# Side-chain replacements in a minibinder against a MIP18 family-like domain

The target is a MIP18 family-like domain-containing protein from Deinococci.

Target sequence: MPQRCAQPARRRAAAGKRLQRRGQPPGRHERLGRRRPALGARPMTLPSEAQVLEALKVVKDPEIPVNVVDLGLIYGVDILEDGNVDITMTLTSVGCPVQDLIRADAEMAVGRLDGVEGVNVEFVWTPPWGPDKMTEDGKRQMRMFGFNV

Starting binder sequence: DPFKDAFRRLHDEAAETYEASDRMPHREAIRRLERVVRRMERGLAEFPAASRRRLAGAGAAYEAALDEIDHVGVYLMFDYKFAVSLLEFVRSQ

Binding has not been measured; all structures and outcomes here are computed predictions.

## The surface around target Trp125 and Pro128

Variant 1 changes binder Ala15 to Tyr and Asp70 to His. When the pair is modeled, the complex is greatly destabilized relative to the starting design, which remains the incumbent. Ala15, in helix 1, rests against target Pro128, while Asp70, in helix 3, only grazes target Asn148. The variant cannot be placed reliably on the target. A tyrosine ring may crowd the proline, but the two effects cannot be separated.

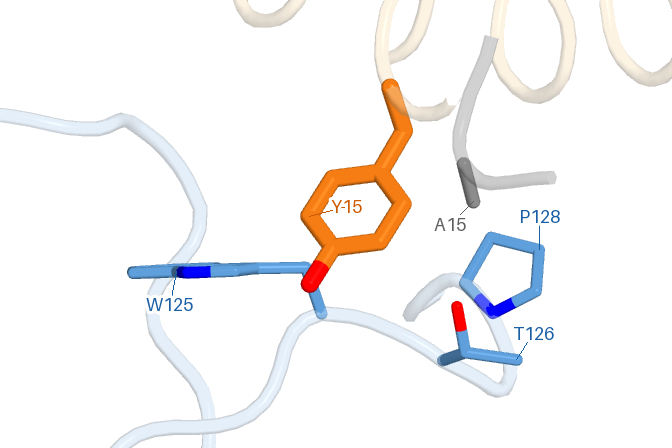
Binder Ala15 to Tyr beside target Trp125, Thr126 and Pro128, with the old side chain gray, the new one orange and target residues blue. Each close-up shows one of several predicted models, with close polar atoms joined by dashes; the text counts only contacts that most of the models share.

Variant 2 combines binder Tyr18 to Leu with Phe82 to Trp. The prediction reads as a gain for binding, and both replacements are carried forward. Leu18, in helix 1, keeps the tyrosine's contact with target Trp125. Trp82, in helix 3, still meets target Trp125 and Pro128 but gives up Val94. These contacts do not explain the gain.

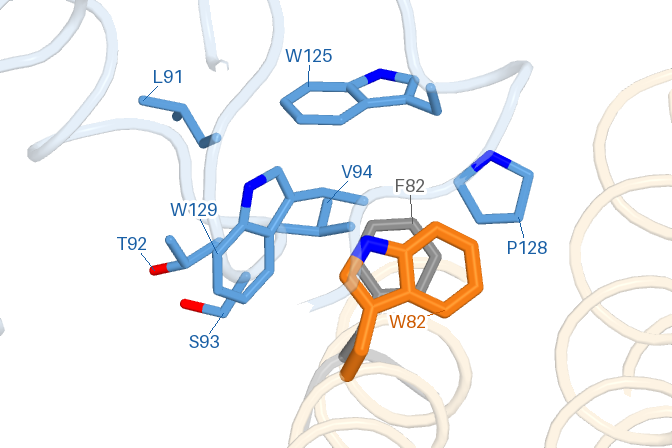
Binder Phe82 to Trp, with target Val94, Trp125 and Pro128.

Variant 3, binder Ala15 to Met with Lys81 to Asp, yields a much looser predicted binder than the incumbent. Ala15 lies against target Pro128, Lys81 has no persistent partner, and the variant adopts no dependable binding geometry. Methionine may fit poorly, or aspartate, a weak helix former, may unsettle helix 3.

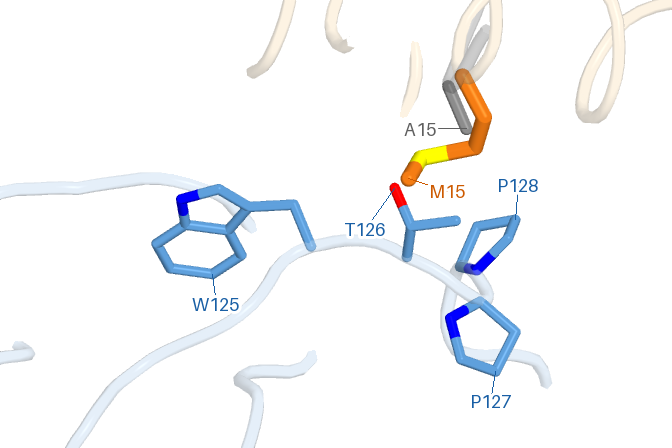
Binder Ala15 to Met, superimposed on the earlier pose, with target Trp125 through Pro128.

## Helix 3 along the target's hydrophobic patches

In variant 4, binder Phe78 to Pro and Lys81 to Asn are modeled together, and the complex is strongly destabilized. Phe78 nestles among target Ile64, Trp129, Pro131 and Met142, whereas Lys81 makes no lasting contact. No trustworthy placement emerges for the variant. Proline is the likelier cause, since it removes the aromatic ring and interrupts helical hydrogen bonding.

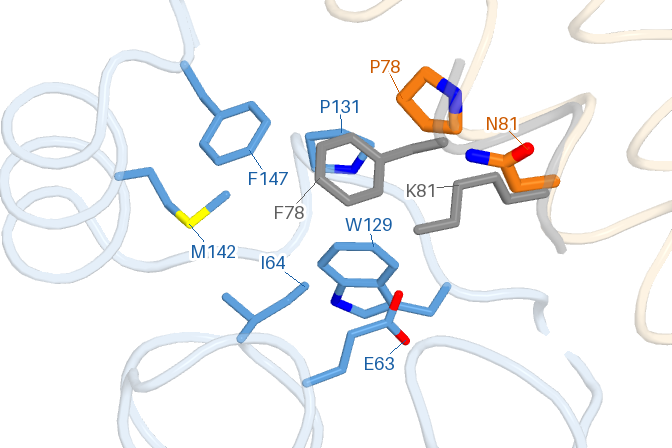
Binder Phe78 to Pro and Lys81 to Asn, superimposed on the earlier pose, with target Glu63, Ile64, Trp129, Pro131 and Met142.

Variant 5, binder Phe89 to Tyr, appears neutral for predicted binding and is not retained. Either ring leans on target Val94, and the added hydroxyl finds no hydrogen-bond partner on the target.

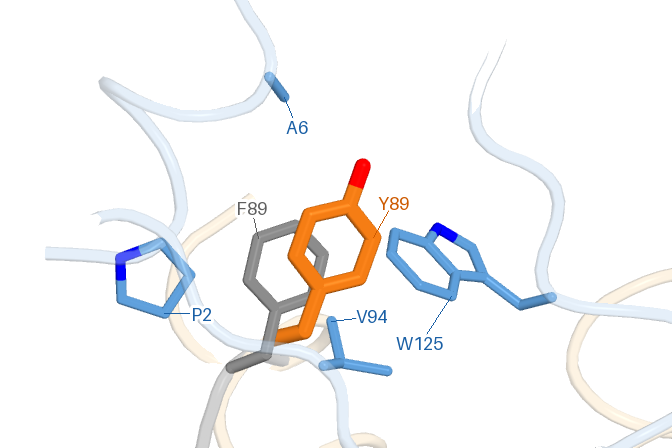
Binder Phe89 to Tyr, with target Pro2, Ala6, Val94 and Trp125.

Variant 6 applies Val74 to Glu and Leu86 to Ala to the incumbent, yielding a tighter predicted binder that takes its place. Glu74 preserves the valine's contact with target Phe147 and adds a hydrogen bond to the backbone of target Asn148. Glutamate plausibly suits this site because its methylenes can cover a ring while its carboxylate reaches an amide. Ala86 largely withdraws from target Val94.

Elsewhere, binder Arg8 and Asp12 now meet target Pro128 as Ala15 leaves it, and Arg8 takes over from His11 in bonding to the target Trp129 backbone. Binder Met77 loses target Phe147. Neither replacement can be credited alone.

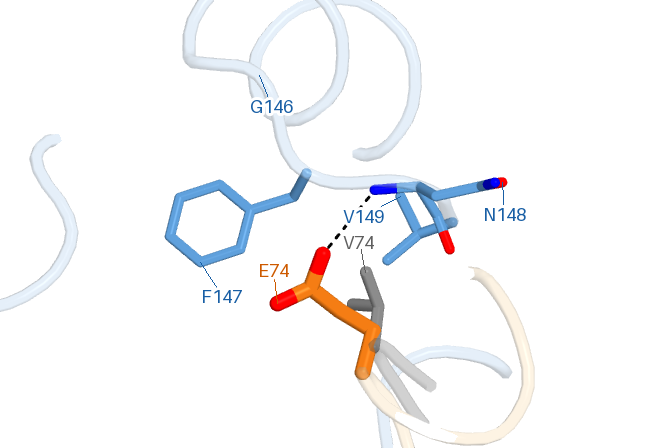
Binder Val74 to Glu, with target Gly146 through Val149.

Variant 7 changes binder Ala15 to Gln and Phe78 to Trp, and the modeled complex is greatly destabilized. Gln15 trades the alanine's contact with target Trp125 for Thr126 and Pro128, hydrogen bonding to the threonine. Trp78 keeps target Trp129 and Pro131 and gains Ile64, but loses Met142 and Phe147. Binder Arg8 and Asp12 also release target Pro128, and Arg8 loses its bond to Trp129. The larger side chains may disturb the seating of both helices.

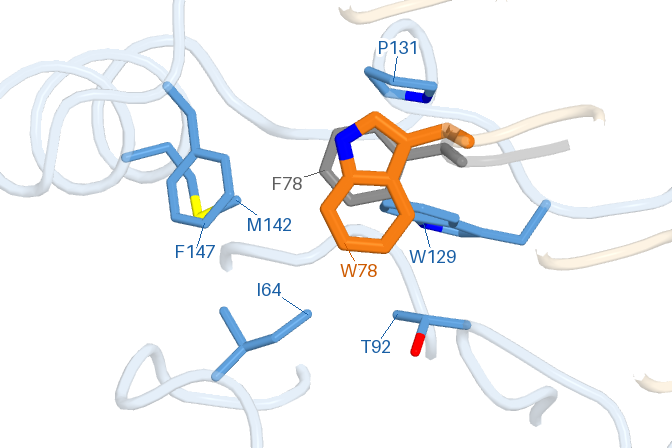
Binder Phe78 to Trp, with target Ile64, Trp129, Pro131, Met142 and Phe147.

## The loop around target Val94

Variant 8 pairs binder His71 to Gln with Ser85 to Trp, which amounts to a large loss for predicted binding. His71 bonds to the backbone of target Asn148 and touches Val149. Ser85 fits against target Ser93 and Val94, bonding to the latter's backbone. The variant has no reliable pose. Tryptophan is probably too bulky for so close an approach, although losing the histidine may also matter.

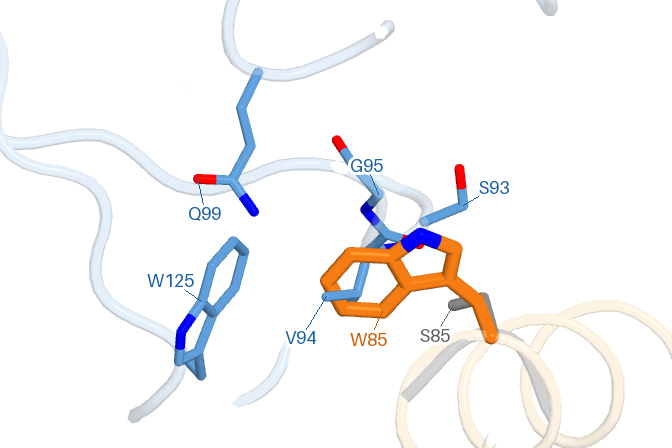
Binder Ser85 to Trp, superimposed on the earlier pose, with target Ser93, Val94 and Gly95.

Variant 9, binder Leu18 to Tyr with Ala86 to Leu, restores two starting residues and yields a far looser predicted binder. Leu18 touches target Val94 and Trp125 in the incumbent; Tyr18 reaches only Trp125, while Leu86 regains Val94. Backbone hydrogen bonds to target Trp125 and Leu91, from binder Glu19 and Trp82 respectively, disappear. Added bulk at one or both positions may hold the helices away from these loops.

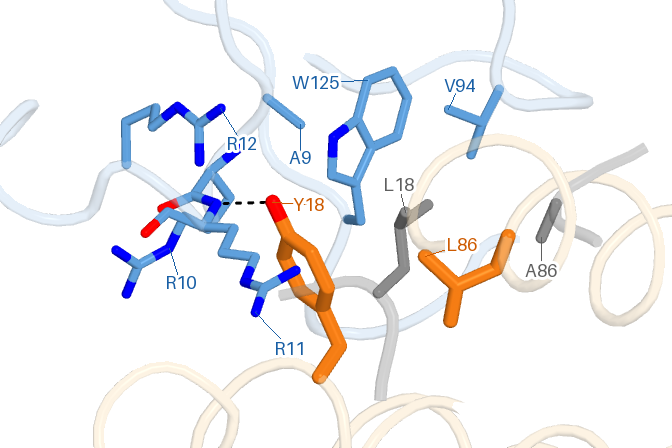
Binder Leu18 to Tyr and Ala86 to Leu, with target Ala9 through Arg12, Val94 and Trp125.

Variant 10 returns binder Trp82 to Phe. When this is modeled, the complex is stabilized, and the variant becomes the incumbent. Phe82 keeps target Val94 and Trp125 but forfeits Thr92, Ser93 and the bond to the Leu91 backbone. Meanwhile binder Glu19, His71 and Phe78 gain contacts with target Thr126, Asn148 and Ile64, respectively, so the smaller ring may let the wider interface settle. This hints that Leu18 drove the gain in variant 2, although the background has since changed.

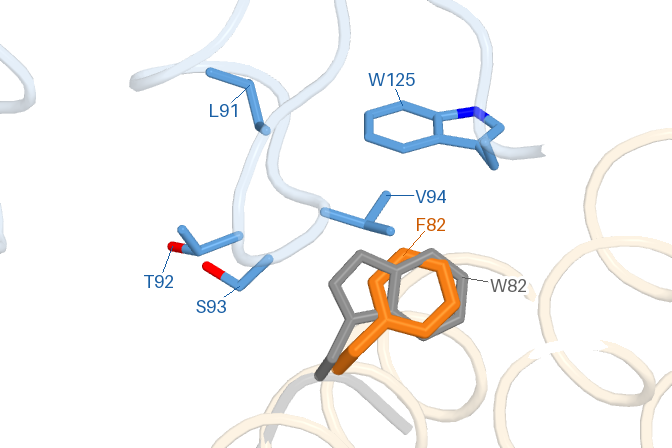
Binder Trp82 to Phe, with target Leu91 through Val94 and Trp125.

## Helix 1 and the flanks of the interface

Variant 11 combines binder Arg8 to Asn with Phe89 to Tyr, and the computed result is a large loss for binding. Arg8 bonds to the backbones of target Pro128 and Trp129; the shorter Asn8 touches Pro128 but makes neither bond. Binder Asp12 also loses Pro128, and Glu19 its bonds to the target Trp125 and Thr126 backbones. Tyr89 retains target Cys5, Val94 and Cys96 and was neutral in an earlier background, which points to position 8.

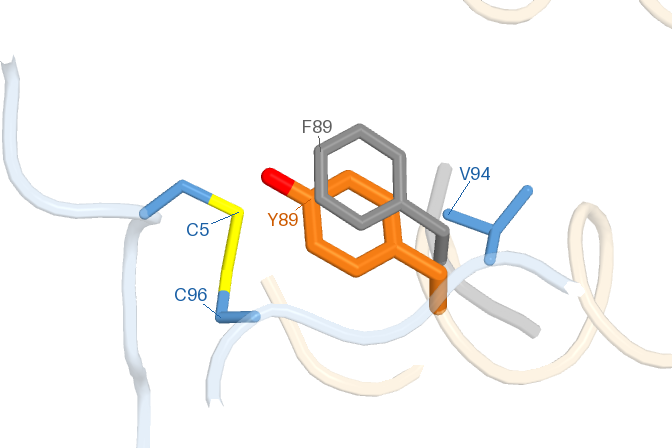
Binder Phe89 to Tyr, with target Cys5, Val94 and Cys96.

Variant 12, binder Ala15 to Ile, yields a predicted binder about equivalent to the incumbent and is not kept. Ile15 adds target Pro128 to the existing Trp125 contact, but binder Asp12 loses Pro128 and Glu19 loses its backbone bonds. These changes may cancel. Size at position 15 is therefore unlikely to be the whole explanation for variants 1, 3 and 7.

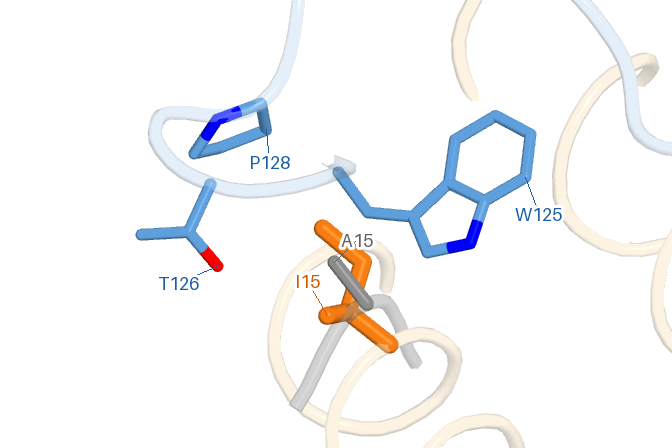
Binder Ala15 to Ile, with target Trp125, Thr126 and Pro128.

In variant 13, modeling binder Arg8 to Val with Phe89 to Tyr strongly destabilizes the complex. Val8 touches target Pro128, but its side chain cannot hydrogen bond. The binder shifts, Tyr89 keeps target Val94 and Cys96 but loses Cys5, and binder Asp12 and Glu19 suffer the same losses as in variant 11. New bonds from binder His11 and His71 apparently fail to compensate, again suggesting that arginine anchors helix 1.

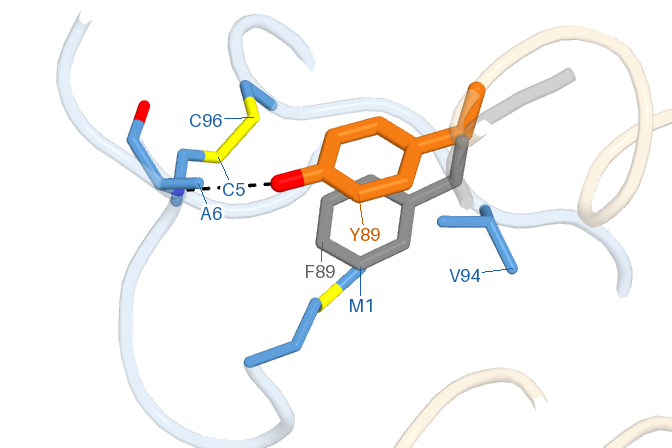
Binder Phe89 to Tyr, with target Met1, Cys5, Ala6, Val94 and Cys96.

Variant 14, binder Lys4 to His with Tyr75 to Met, registers as a loss for predicted binding. Lys4 only brushes target Asp132, and His4 has no consistent partner. Tyr75, in helix 3, covers target Pro131, Asp132 and Val149 and hydrogen bonds to the aspartate, whereas Met75 retains only Pro131. Losing the ring and its hydroxyl is the more plausible cause.

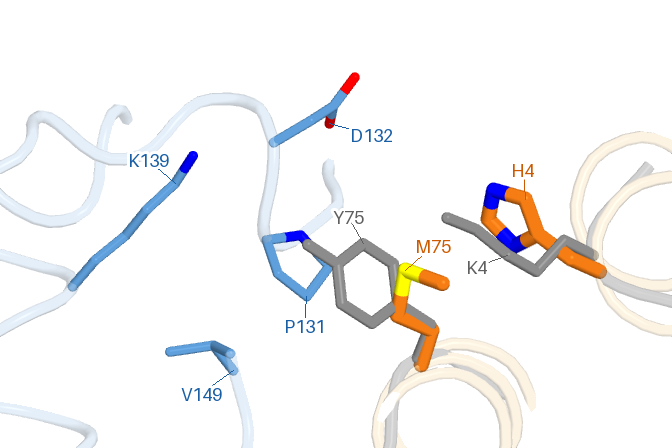
Binder Tyr75 to Met and Lys4 to His, with target Pro131, Asp132, Lys139 and Val149.

Variant 15 applies Arg8 to Phe and His11 to Gly to the incumbent and yields a looser predicted binder. Phe8 keeps none of the arginine's contacts, and Gly11 scarcely reaches target Pro128, on which the histidine rested. Binder Ala15 picks up Pro128, but Glu19 loses part of its hold on target Trp125 and Thr126. Both the missing arginine bonds and glycine's flexibility could contribute.

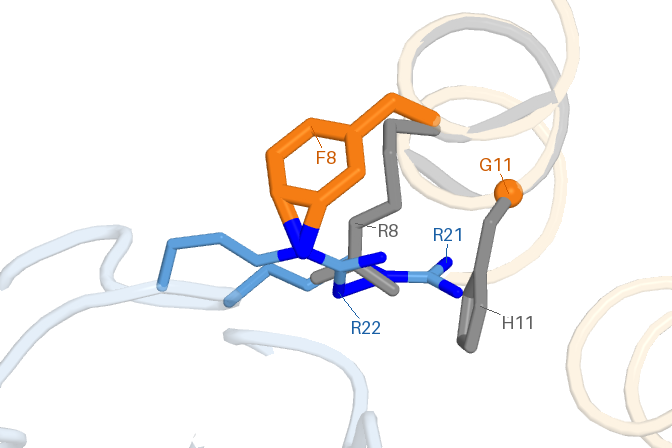
Binder Arg8 to Phe and His11 to Gly, with the old binder superimposed on the new pose and target Arg21 and Arg22 drawn.

## The interface as a whole

Variant 10 ranks highest in the series, far above the starting design in predicted binding. It carries Tyr18 to Leu, Val74 to Glu and Leu86 to Ala.

Final binder sequence: DPFKDAFRRLHDEAAETLEASDRMPHREAIRRLERVVRRMERGLAEFPAASRRRLAGAGAAYEAALDEIDHVGEYLMFDYKFAVSALEFVRSQ

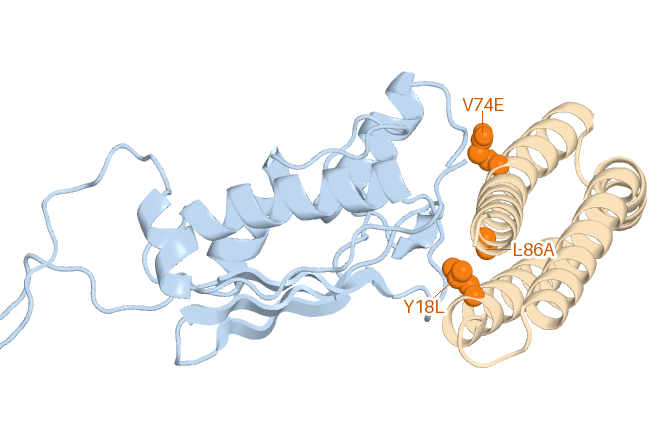
The final complex, with the target pale blue, the binder pale orange and side chains that differ from the start as orange spheres.

On binder helix 3, the predictions favor moderately sized aromatic rings: Phe78 in the hydrophobic patch around target Trp129 and Met142, Phe82 against target Val94 and Trp125, and Phe89 beside Val94, where tyrosine offers no advantage. Around these they favor side chains that both pack and hydrogen bond: His71 and Glu74 at target Asn148, Tyr75 at target Asp132, and a small Ser85 at the target Val94 backbone.

On helix 1, they favor a long hydrogen-bond donor, Arg8, at the backbone of target Pro128 and Trp129, with His11 alongside and Glu19 at target Trp125 and Thr126. Alanine suffices at position 15, and Leu18 with Ala86 is preferred to the bulkier tyrosine and leucine pair.

The predictions disfavor tryptophan at binder position 82 in the final background. Less certainly, because the evidence comes from paired replacements, they also disfavor proline or tryptophan at 78, tryptophan at 85, and removal of Arg8 or Tyr75.